Substitutions in a minibinder against a Paenimyroides DUF5004 protein

The surface that this minibinder covers on its target, a DUF5004 domain-containing protein from Paenimyroides, combines a helical patch rich in aromatic residues and methionines with an exposed stretch of backbone flanked by charged side chains. All the interfaces described here come from models, and the effects on binding are predicted from them, not measured.

Target sequence: MKKLITLIFLTLICNAVNAQEINMVGQWKVKEIISPKAVENDNIRNMMNGLSESTFHLEQDNSIKITSLNPTEGFRYFTMMANDAIWNFKDNKLTLADKKSKRLIMKVSVSIKDGKTIFTFDETNLVVEVAKTE

Starting binder, 68 residues with three helices: SHESAGEFFFRVMNEAKKISPKTAKEVMKIIEKFVKEHGVSNIASLPDEDYEKFKKLVEEFIEKAKKQ

A model of the two together, with the target as the first chain:
Amino acid sequence: MKKLITLIFLTLICNAVNAQEINMVGQWKVKEIISPKAVENDNIRNMMNGLSESTFHLEQDNSIKITSLNPTEGFRYFTMMANDAIWNFKDNKLTLADKKSKRLIMKVSVSIKDGKTIFTFDETNLVVEVAKTE
Amino acid sequence: SHESAGEFFFRVMNEAKKISPKTAKEVMKIIEKFVKEHGVSNIASLPDEDYEKFKKLVEEFIEKAKKQ
């Protein structure tokens, strides 16, 4: 009994010390666009205006929807492929692939910096702070 | 390395817009035609052969537009 209880405690301690994978299921609101801060391309700036008011809805069935309170034309282009995408999360990388073709659409690196969750979009070098909403 | 559908889309839209807003609109018309013809909602959903044909068509259109 003592050896079994000791092993259970060590197992629990090890699990508590190990970094837990982020539970990605839920709604992730964009709080701030960290980078880029100044954009001369009007189309990219237009997209970013929509993204700054957006929420990423990651569902248990691996479907995704990206919504915005300000759905600019550039934002609609940014999200056009996401409507038919499935998400997967592994090794701090969120990937979006097309449901039918399985073709890779987008890769997002997820990190925690100073207690804030950061999405880094590999394809566009866009970096945003997000927060899981209640 | 291998270009994703998102990377391709952003690259060609940026290239087309640099030429003119009209060129970017024409690229969107090509996209709309392909998705309609194949009964899909976006270019990422195209079968592999049709996706490759689509990419080649858009790149050729942009190259032709650069020469004008």
């Amino acid at each position: 009994m003592k050896k079994l209880i000791t092993l259970i405690f060590l197992t629990l301690i090890c699990n508590a010390v190990n970094a837990q994978e982020i539970n990605m299921v839920g709604q992730w609101k964009v709080k701030e666009i960290i980078s880029p801060k100044a954009v001369e391309n009007d189309n990219i700036r237009n997209m970013m205006n929509g993204l700054s008011e957006s929420t990423f809805h990651l569902e248990q069935d691996n479907s995704i929807k990206i919504t915005s309170l300000n759905p600019t034309e550039g934002f609609r282009y940014f999200t056009m492929m996401a409507n038919d995408a499935i998400w997967n999360f592994k090794d701090n990388k969120l990937t979006l692939a097309d449901k039918k073709s399985k073709r890779l659409i987008m890769k997002v690196s997820v990190s925690i910096k100073d207690g804030k969750t950061i999405f880094t979009f590999d394809e566009t070098n866009l970096v945003v702070e997000v927060a899981k909403t209640e | 390395s291998h270009e994703s559908a998102g990377e391709f889309f952003f690259r060609v839209m940026n290239e087309a817009k640099k030429i003119s807003p009209k060129t970017a609109k024409e690229v969107m018309k090509i996209i709309e035609k392909f998705v309609k013809e194949h009964g899909v909602s976006n270019i990422a959903s195209l079968p592999d052969e049709d996706y490759e044909k689509f990419k080649k068509l858009v790149e050729e259109f942009i190259e032709k537009a650069k020469k004008q």

At the start, binder residues A5 and G6 form backbone hydrogen bonds with the target's L104 and I105, while the binder's F9 and F10 lie against the helical patch. The binder loop from S41 to L46 runs past the target's M81, D84, D98 and R103. Each mutant is made from the best design so far, called the reference, and compared with it.

The N42H mutant ranks higher than the starting design. The binder's asparagine rests on the target's M81 and hydrogen-bonds to D84. Histidine keeps both interactions and spreads its ring against the target's Y77, M80 and D84, so the gain plausibly comes from covering more surface without giving up a polar partner. Binder residues I31 and I43 also pick up contacts with the target's Y77, although the binder's F9 leaves the target's M80 and M81. This mutant becomes the reference.

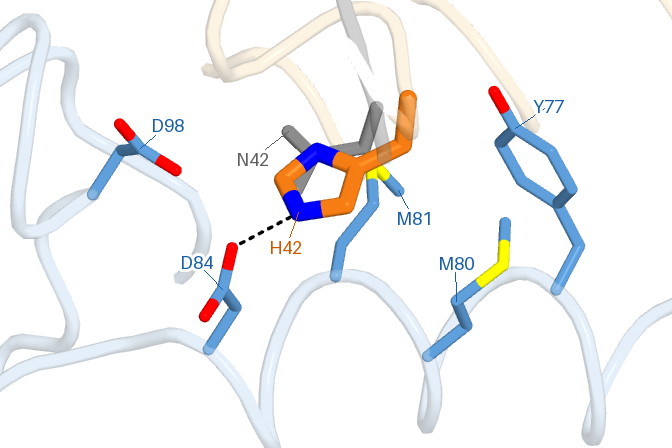
N42H, with the old side chain in gray, the new one in orange, and target residues Y77, M80, M81, D84 and D98 in blue. Only one of the repeated predictions is pictured each time, with dashes for its possible hydrogen bonds; some don't hold up in repeat predictions, and the text doesn't count them.

I43V, in the same binder loop, is predicted to be harmful. Isoleucine lies against the target's M81 and makes a backbone hydrogen bond to Y77. Valine, one carbon shorter, keeps neither and only grazes the target's Y77 and R103. Even this conservative substitution seems to remove reach that the loop needs, and I43 stays.

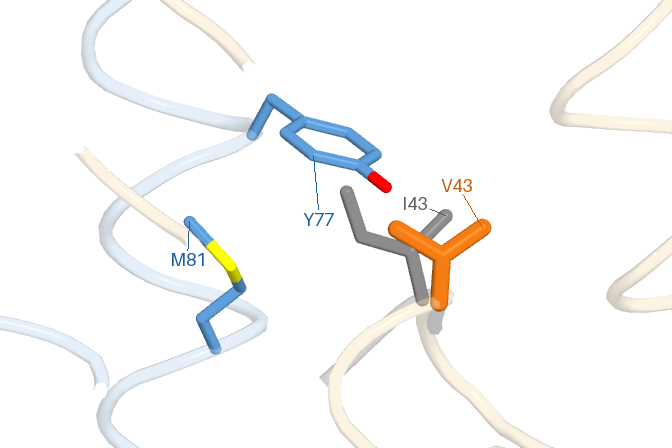
I43V beside target residues Y77 and M81.

The binder substitution L46N is computed to be strongly unfavorable. Leucine hydrogen-bonds through its backbone to the target's R103, whereas the mutant cannot be placed on the target with confidence. Asparagine could offer the same backbone bond, so that contact does not explain the result. One possibility is that the hydrophobic side chain holds the loop in shape.

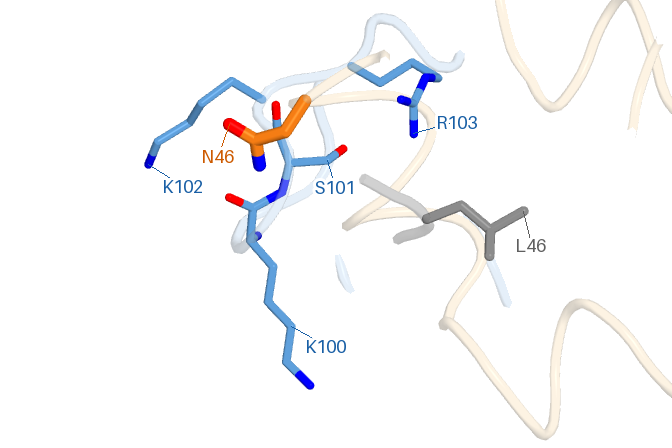
L46N laid onto the reference pose, with target residues K100, S101, K102 and R103.

With S4W, the binder ranks far lower. Serine sits against the target's L104 and I105 and hydrogen-bonds to the backbone of I105. Tryptophan extends to the target's T95, M106 and K107 but loses that bond, and the binder's I43 loses its bond to the target's Y77. The wider contact apparently cannot replace a small, well-placed hydroxyl group.

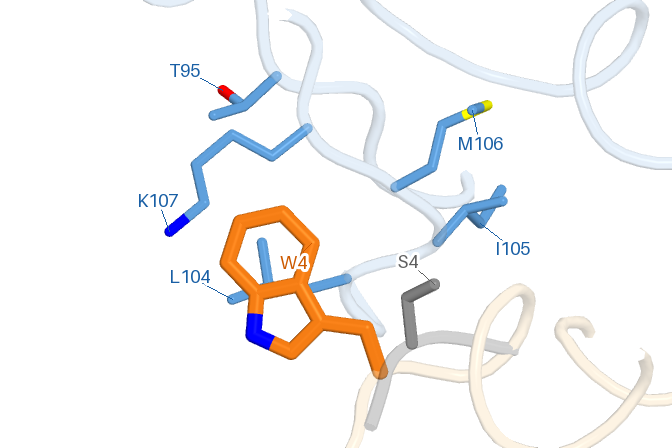
S4W among target residues T95, L104, I105, M106 and K107.

M13E, in the binder's first helix, is predicted to be harmless, with no real gain either. Methionine makes a backbone hydrogen bond to the target's N43, which glutamate only brushes, while the binder's F9 gains contact with the target's F78. The lost bond appears to matter little. The reference keeps M13.

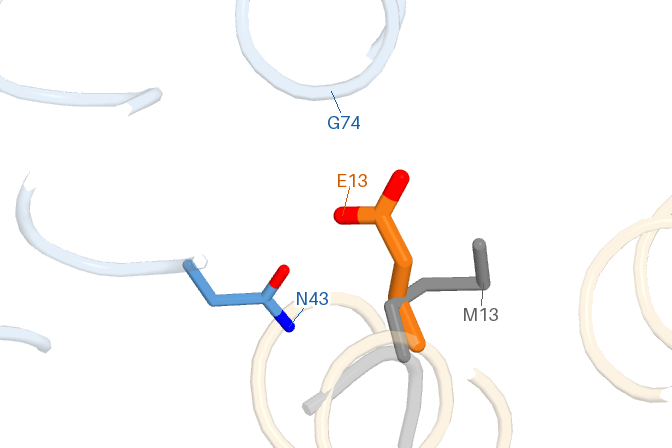
M13E near target residues N43 and G74.

Back in the binder loop, I43T ranks lower than the reference. Threonine only skims the target's M81 and R103, without isoleucine's packing on M81 or its backbone bond to Y77. As with valine, the binder's H42 gains a hydrogen bond to the target's M81 backbone, which does not rescue the mutant. Both replacements are branched like isoleucine, suggesting that branching without length is insufficient.

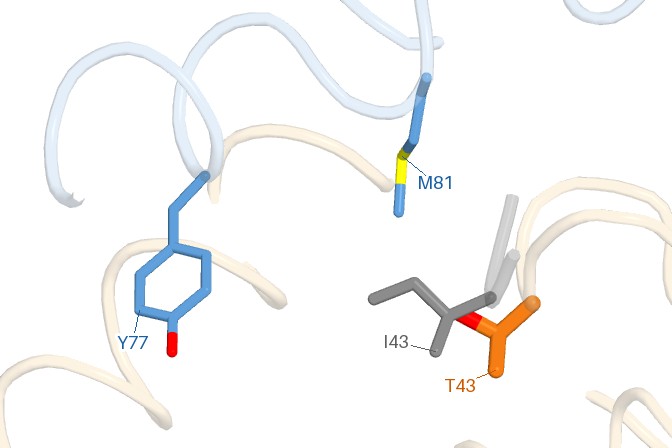
I43T beside target residues Y77 and M81.

K67A is computed to be neutral. This position lies near the end of the binder's third helix, where neither lysine nor alanine has any lasting contact with the target. That distance probably explains why removing a charge changes so little. The substitution is not carried forward.

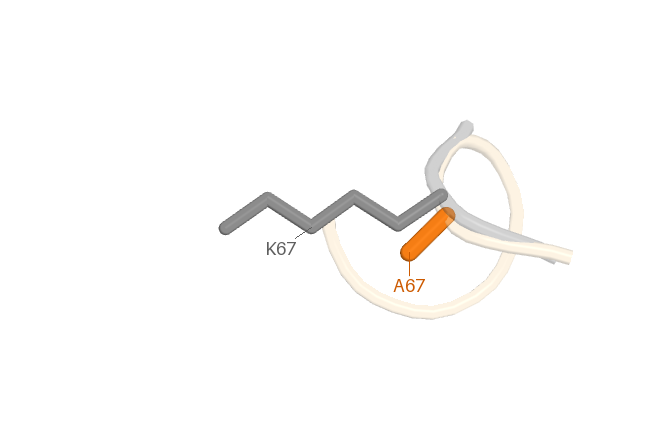
K67A, with no target residue close enough to be drawn.

Together, S4Q and F10Y are predicted to be very harmful. At binder position 4, glutamine still touches the target's L104 and I105 and adds K107, but lacks serine's hydrogen bond to the I105 backbone. At position 10, phenylalanine only grazes the target's N43 and M47 in the current reference, whereas tyrosine settles against M47 and F78. The missing serine bond echoes S4W and is a reasonable suspect, but the two substitutions cannot be judged separately.

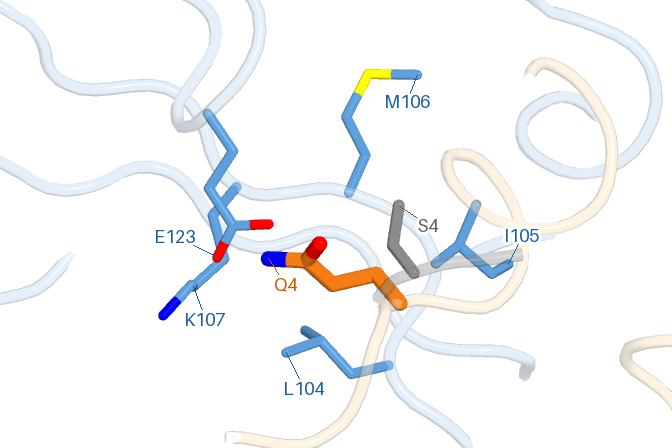
S4Q with target residues L104, I105, M106, K107 and E123.

The V35G mutant ranks about level with the reference. Valine, in the binder's second helix, makes only glancing contact with the target's Y77, and glycine makes no steady contact. The binder's F9 meanwhile regains the target's M81. Glycine often destabilizes a helix, but no net cost shows at this peripheral position. V35 is retained.

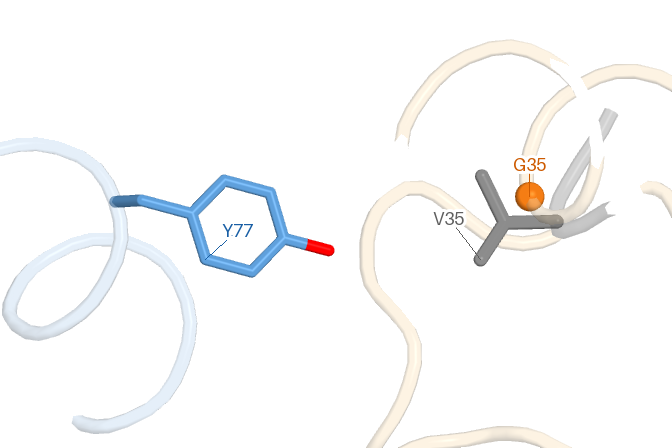
V35G near target residue Y77.

I43K is computed to be strongly unfavorable. Lysine is long enough to lie against the target's M81, as isoleucine does, yet the backbone bond to Y77 disappears, and the binder's I31 also loses contact with that tyrosine. Reach alone is therefore not enough, and a charge may be poorly suited to this largely nonpolar patch. Valine, threonine and lysine all lose the same backbone bond, which suggests that isoleucine's shape helps position the loop.

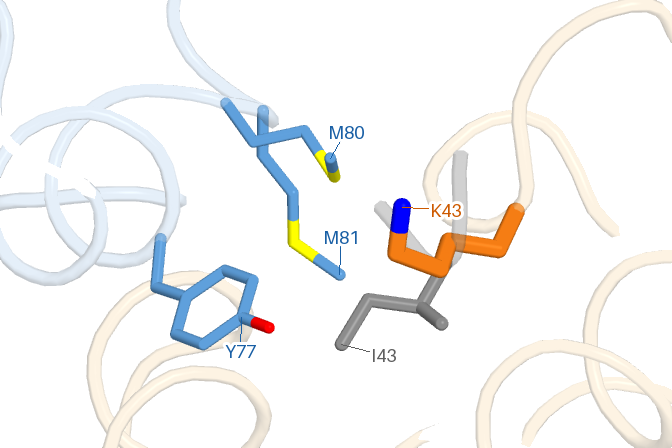
I43K beside target residues Y77, M80 and M81.

M13N leaves the ranking essentially unchanged. Asparagine preserves the backbone hydrogen bond that the binder's methionine makes to the target's N43. Since glutamate loses that bond with a similar outcome, neither the bond nor the side chain seems decisive here. The reference stays as it is.

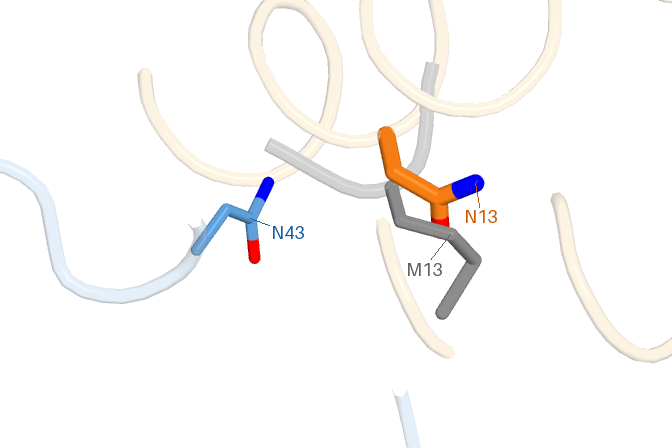
M13N next to target residue N43.

The double mutant carrying F9R and M28F ranks far lower. In the reference, the binder's F9 rests on the target's G74 and Y77, and its M28 also meets Y77. Arginine keeps only the tyrosine contact, and the new phenylalanine has no steady partner on the target. The whole binder shifts, its E7 gaining a salt bridge to the target's K107 while its S4 loses hold of the target's I105. Disturbed packing around Y77 is a likely cause, though either substitution could be responsible.

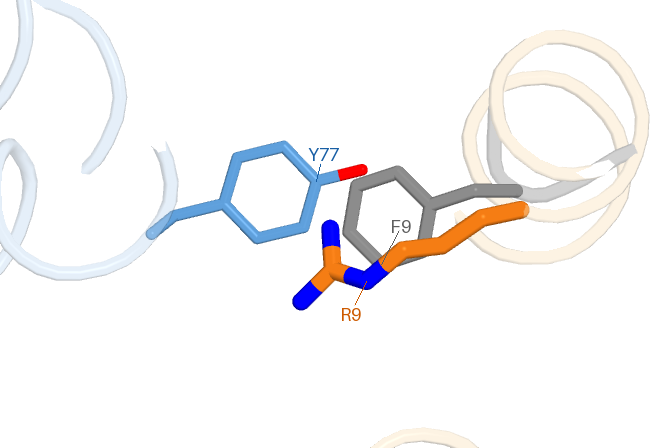
F9R with target residue Y77, the old binder laid onto the new pose.

Combining H2A with A5E is predicted to be very harmful. The binder's H2 only brushes the target's K107, and alanine gives up that touch. Glutamate at position 5 keeps alanine's contact with the target's R103 and backbone bond with L104, and adds a salt bridge to R103. In the binder loop, however, I43 loses its bond to the target's Y77 and A44 its packing on the target's M81. The larger side chain may unsettle that loop, although H2A is not ruled out. A new salt bridge does not guarantee a better design.

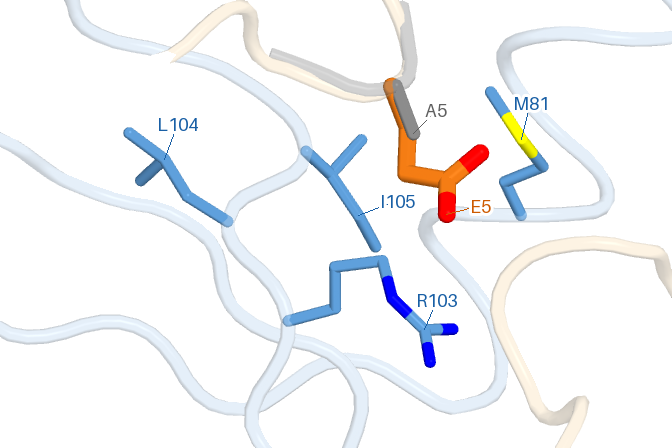
A5E among target residues M81, R103, L104 and I105.

M28E with L46D is computed to be highly unfavorable. The binder's M28 normally lies against the target's Y77, and its L46 backbone bonds to the target's R103. The mutant has no reliable modelled placement, so its new contacts cannot be read. Both substitutions trade a hydrophobic side chain for an acid. The resemblance to L46N suggests that losing leucine could be enough, leaving the effect of M28E uncertain.

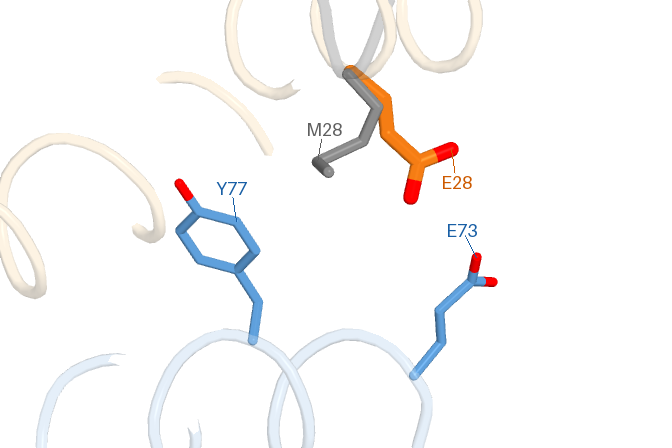
M28E laid onto the reference pose, with target residues E73 and Y77.

The pair E7L and S41K is predicted to be helpful. The binder's E7 sits against the target's E123, bringing like charges together. Leucine keeps the packing without the repulsion, and the binder's S4 gains a backbone hydrogen bond to that same glutamate. At binder position 41, serine grazes the target's M80, while lysine lightly touches Y77, M80 and D84. Relief of repulsion is a plausible explanation, but a positive charge near D84 could also contribute, and neither substitution is tested alone. Both enter the new reference.

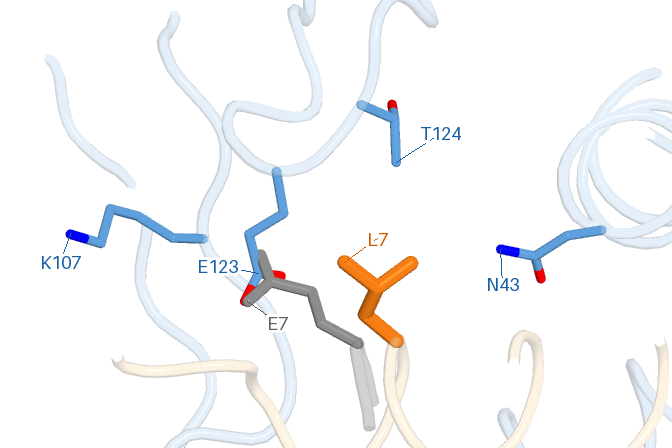
E7L with target residues N43, K107, E123 and T124.

Against this reference, M13L with N14T ranks about the same. The binder's M13 now has no steady target contact, and leucine only skims the target's N46 and G74. Threonine at position 14 lies against the target's D42 and N43, just as asparagine does. Extra packing by the binder's L7 and F9, on the target's T124 and M81 respectively, brings no clear benefit, and the pair is not kept.

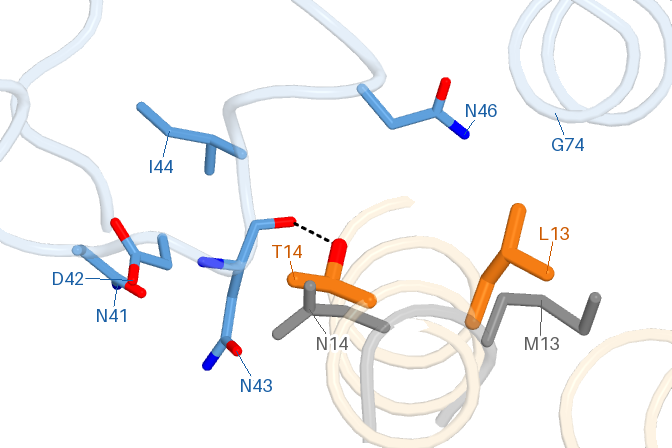
N14T and M13L near target residues N41, D42, N43, I44, N46 and G74.

The best design overall carries E7L, S41K and N42H. It ranks far higher than the starting binder, and its interface is predicted with confidence.

Final sequence: SHESAGLFFFRVMNEAKKISPKTAKEVMKIIEKFVKEHGVKHIASLPDEDYEKFKKLVEEFIEKAKKQ

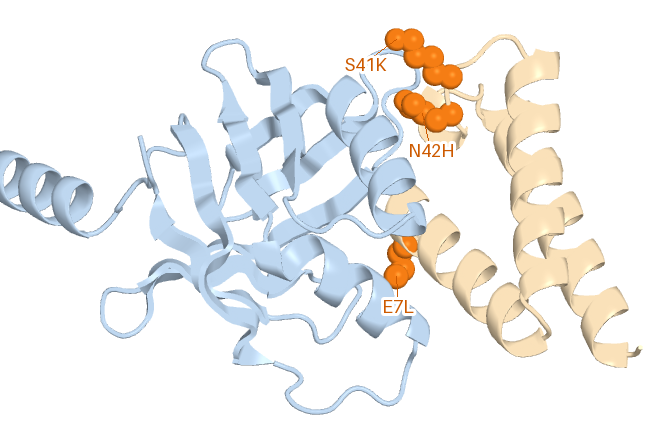
The whole final complex, with the target in pale blue, the binder in pale orange, and the side chains changed by E7L, S41K and N42H as orange spheres.

On this target, the predictions favor a binder that holds both the exposed backbone and the helical patch. Along the target's L104 and I105, they favor the binder's small S4, A5 and G6, with serine supplying a side-chain hydrogen bond and its neighbors pairing backbone to backbone. Around the target's Y77 and M81, they favor histidine at binder position 42, which packs broadly while bonding to the target's D84, and isoleucine at 43. The binder's F9, F10 and M28 supply further hydrophobic contact, though they are tested only in double mutants. Leucine at 46 appears to support the loop that meets the target's R103.

The predictions also favor a nonpolar residue at binder position 7, facing the target's E123, together with lysine at 41. Binder positions 13, 14, 35 and 67 tolerate the substitutions tried but gain nothing from them. The changes to avoid are bulk at position 4, shorter or charged side chains at 43, polar ones at 46 and, less certainly, charges at 5, 9 or 28. Added contacts are not expected to help when they come at the expense of the hydrogen bonds to the target's I105 and Y77.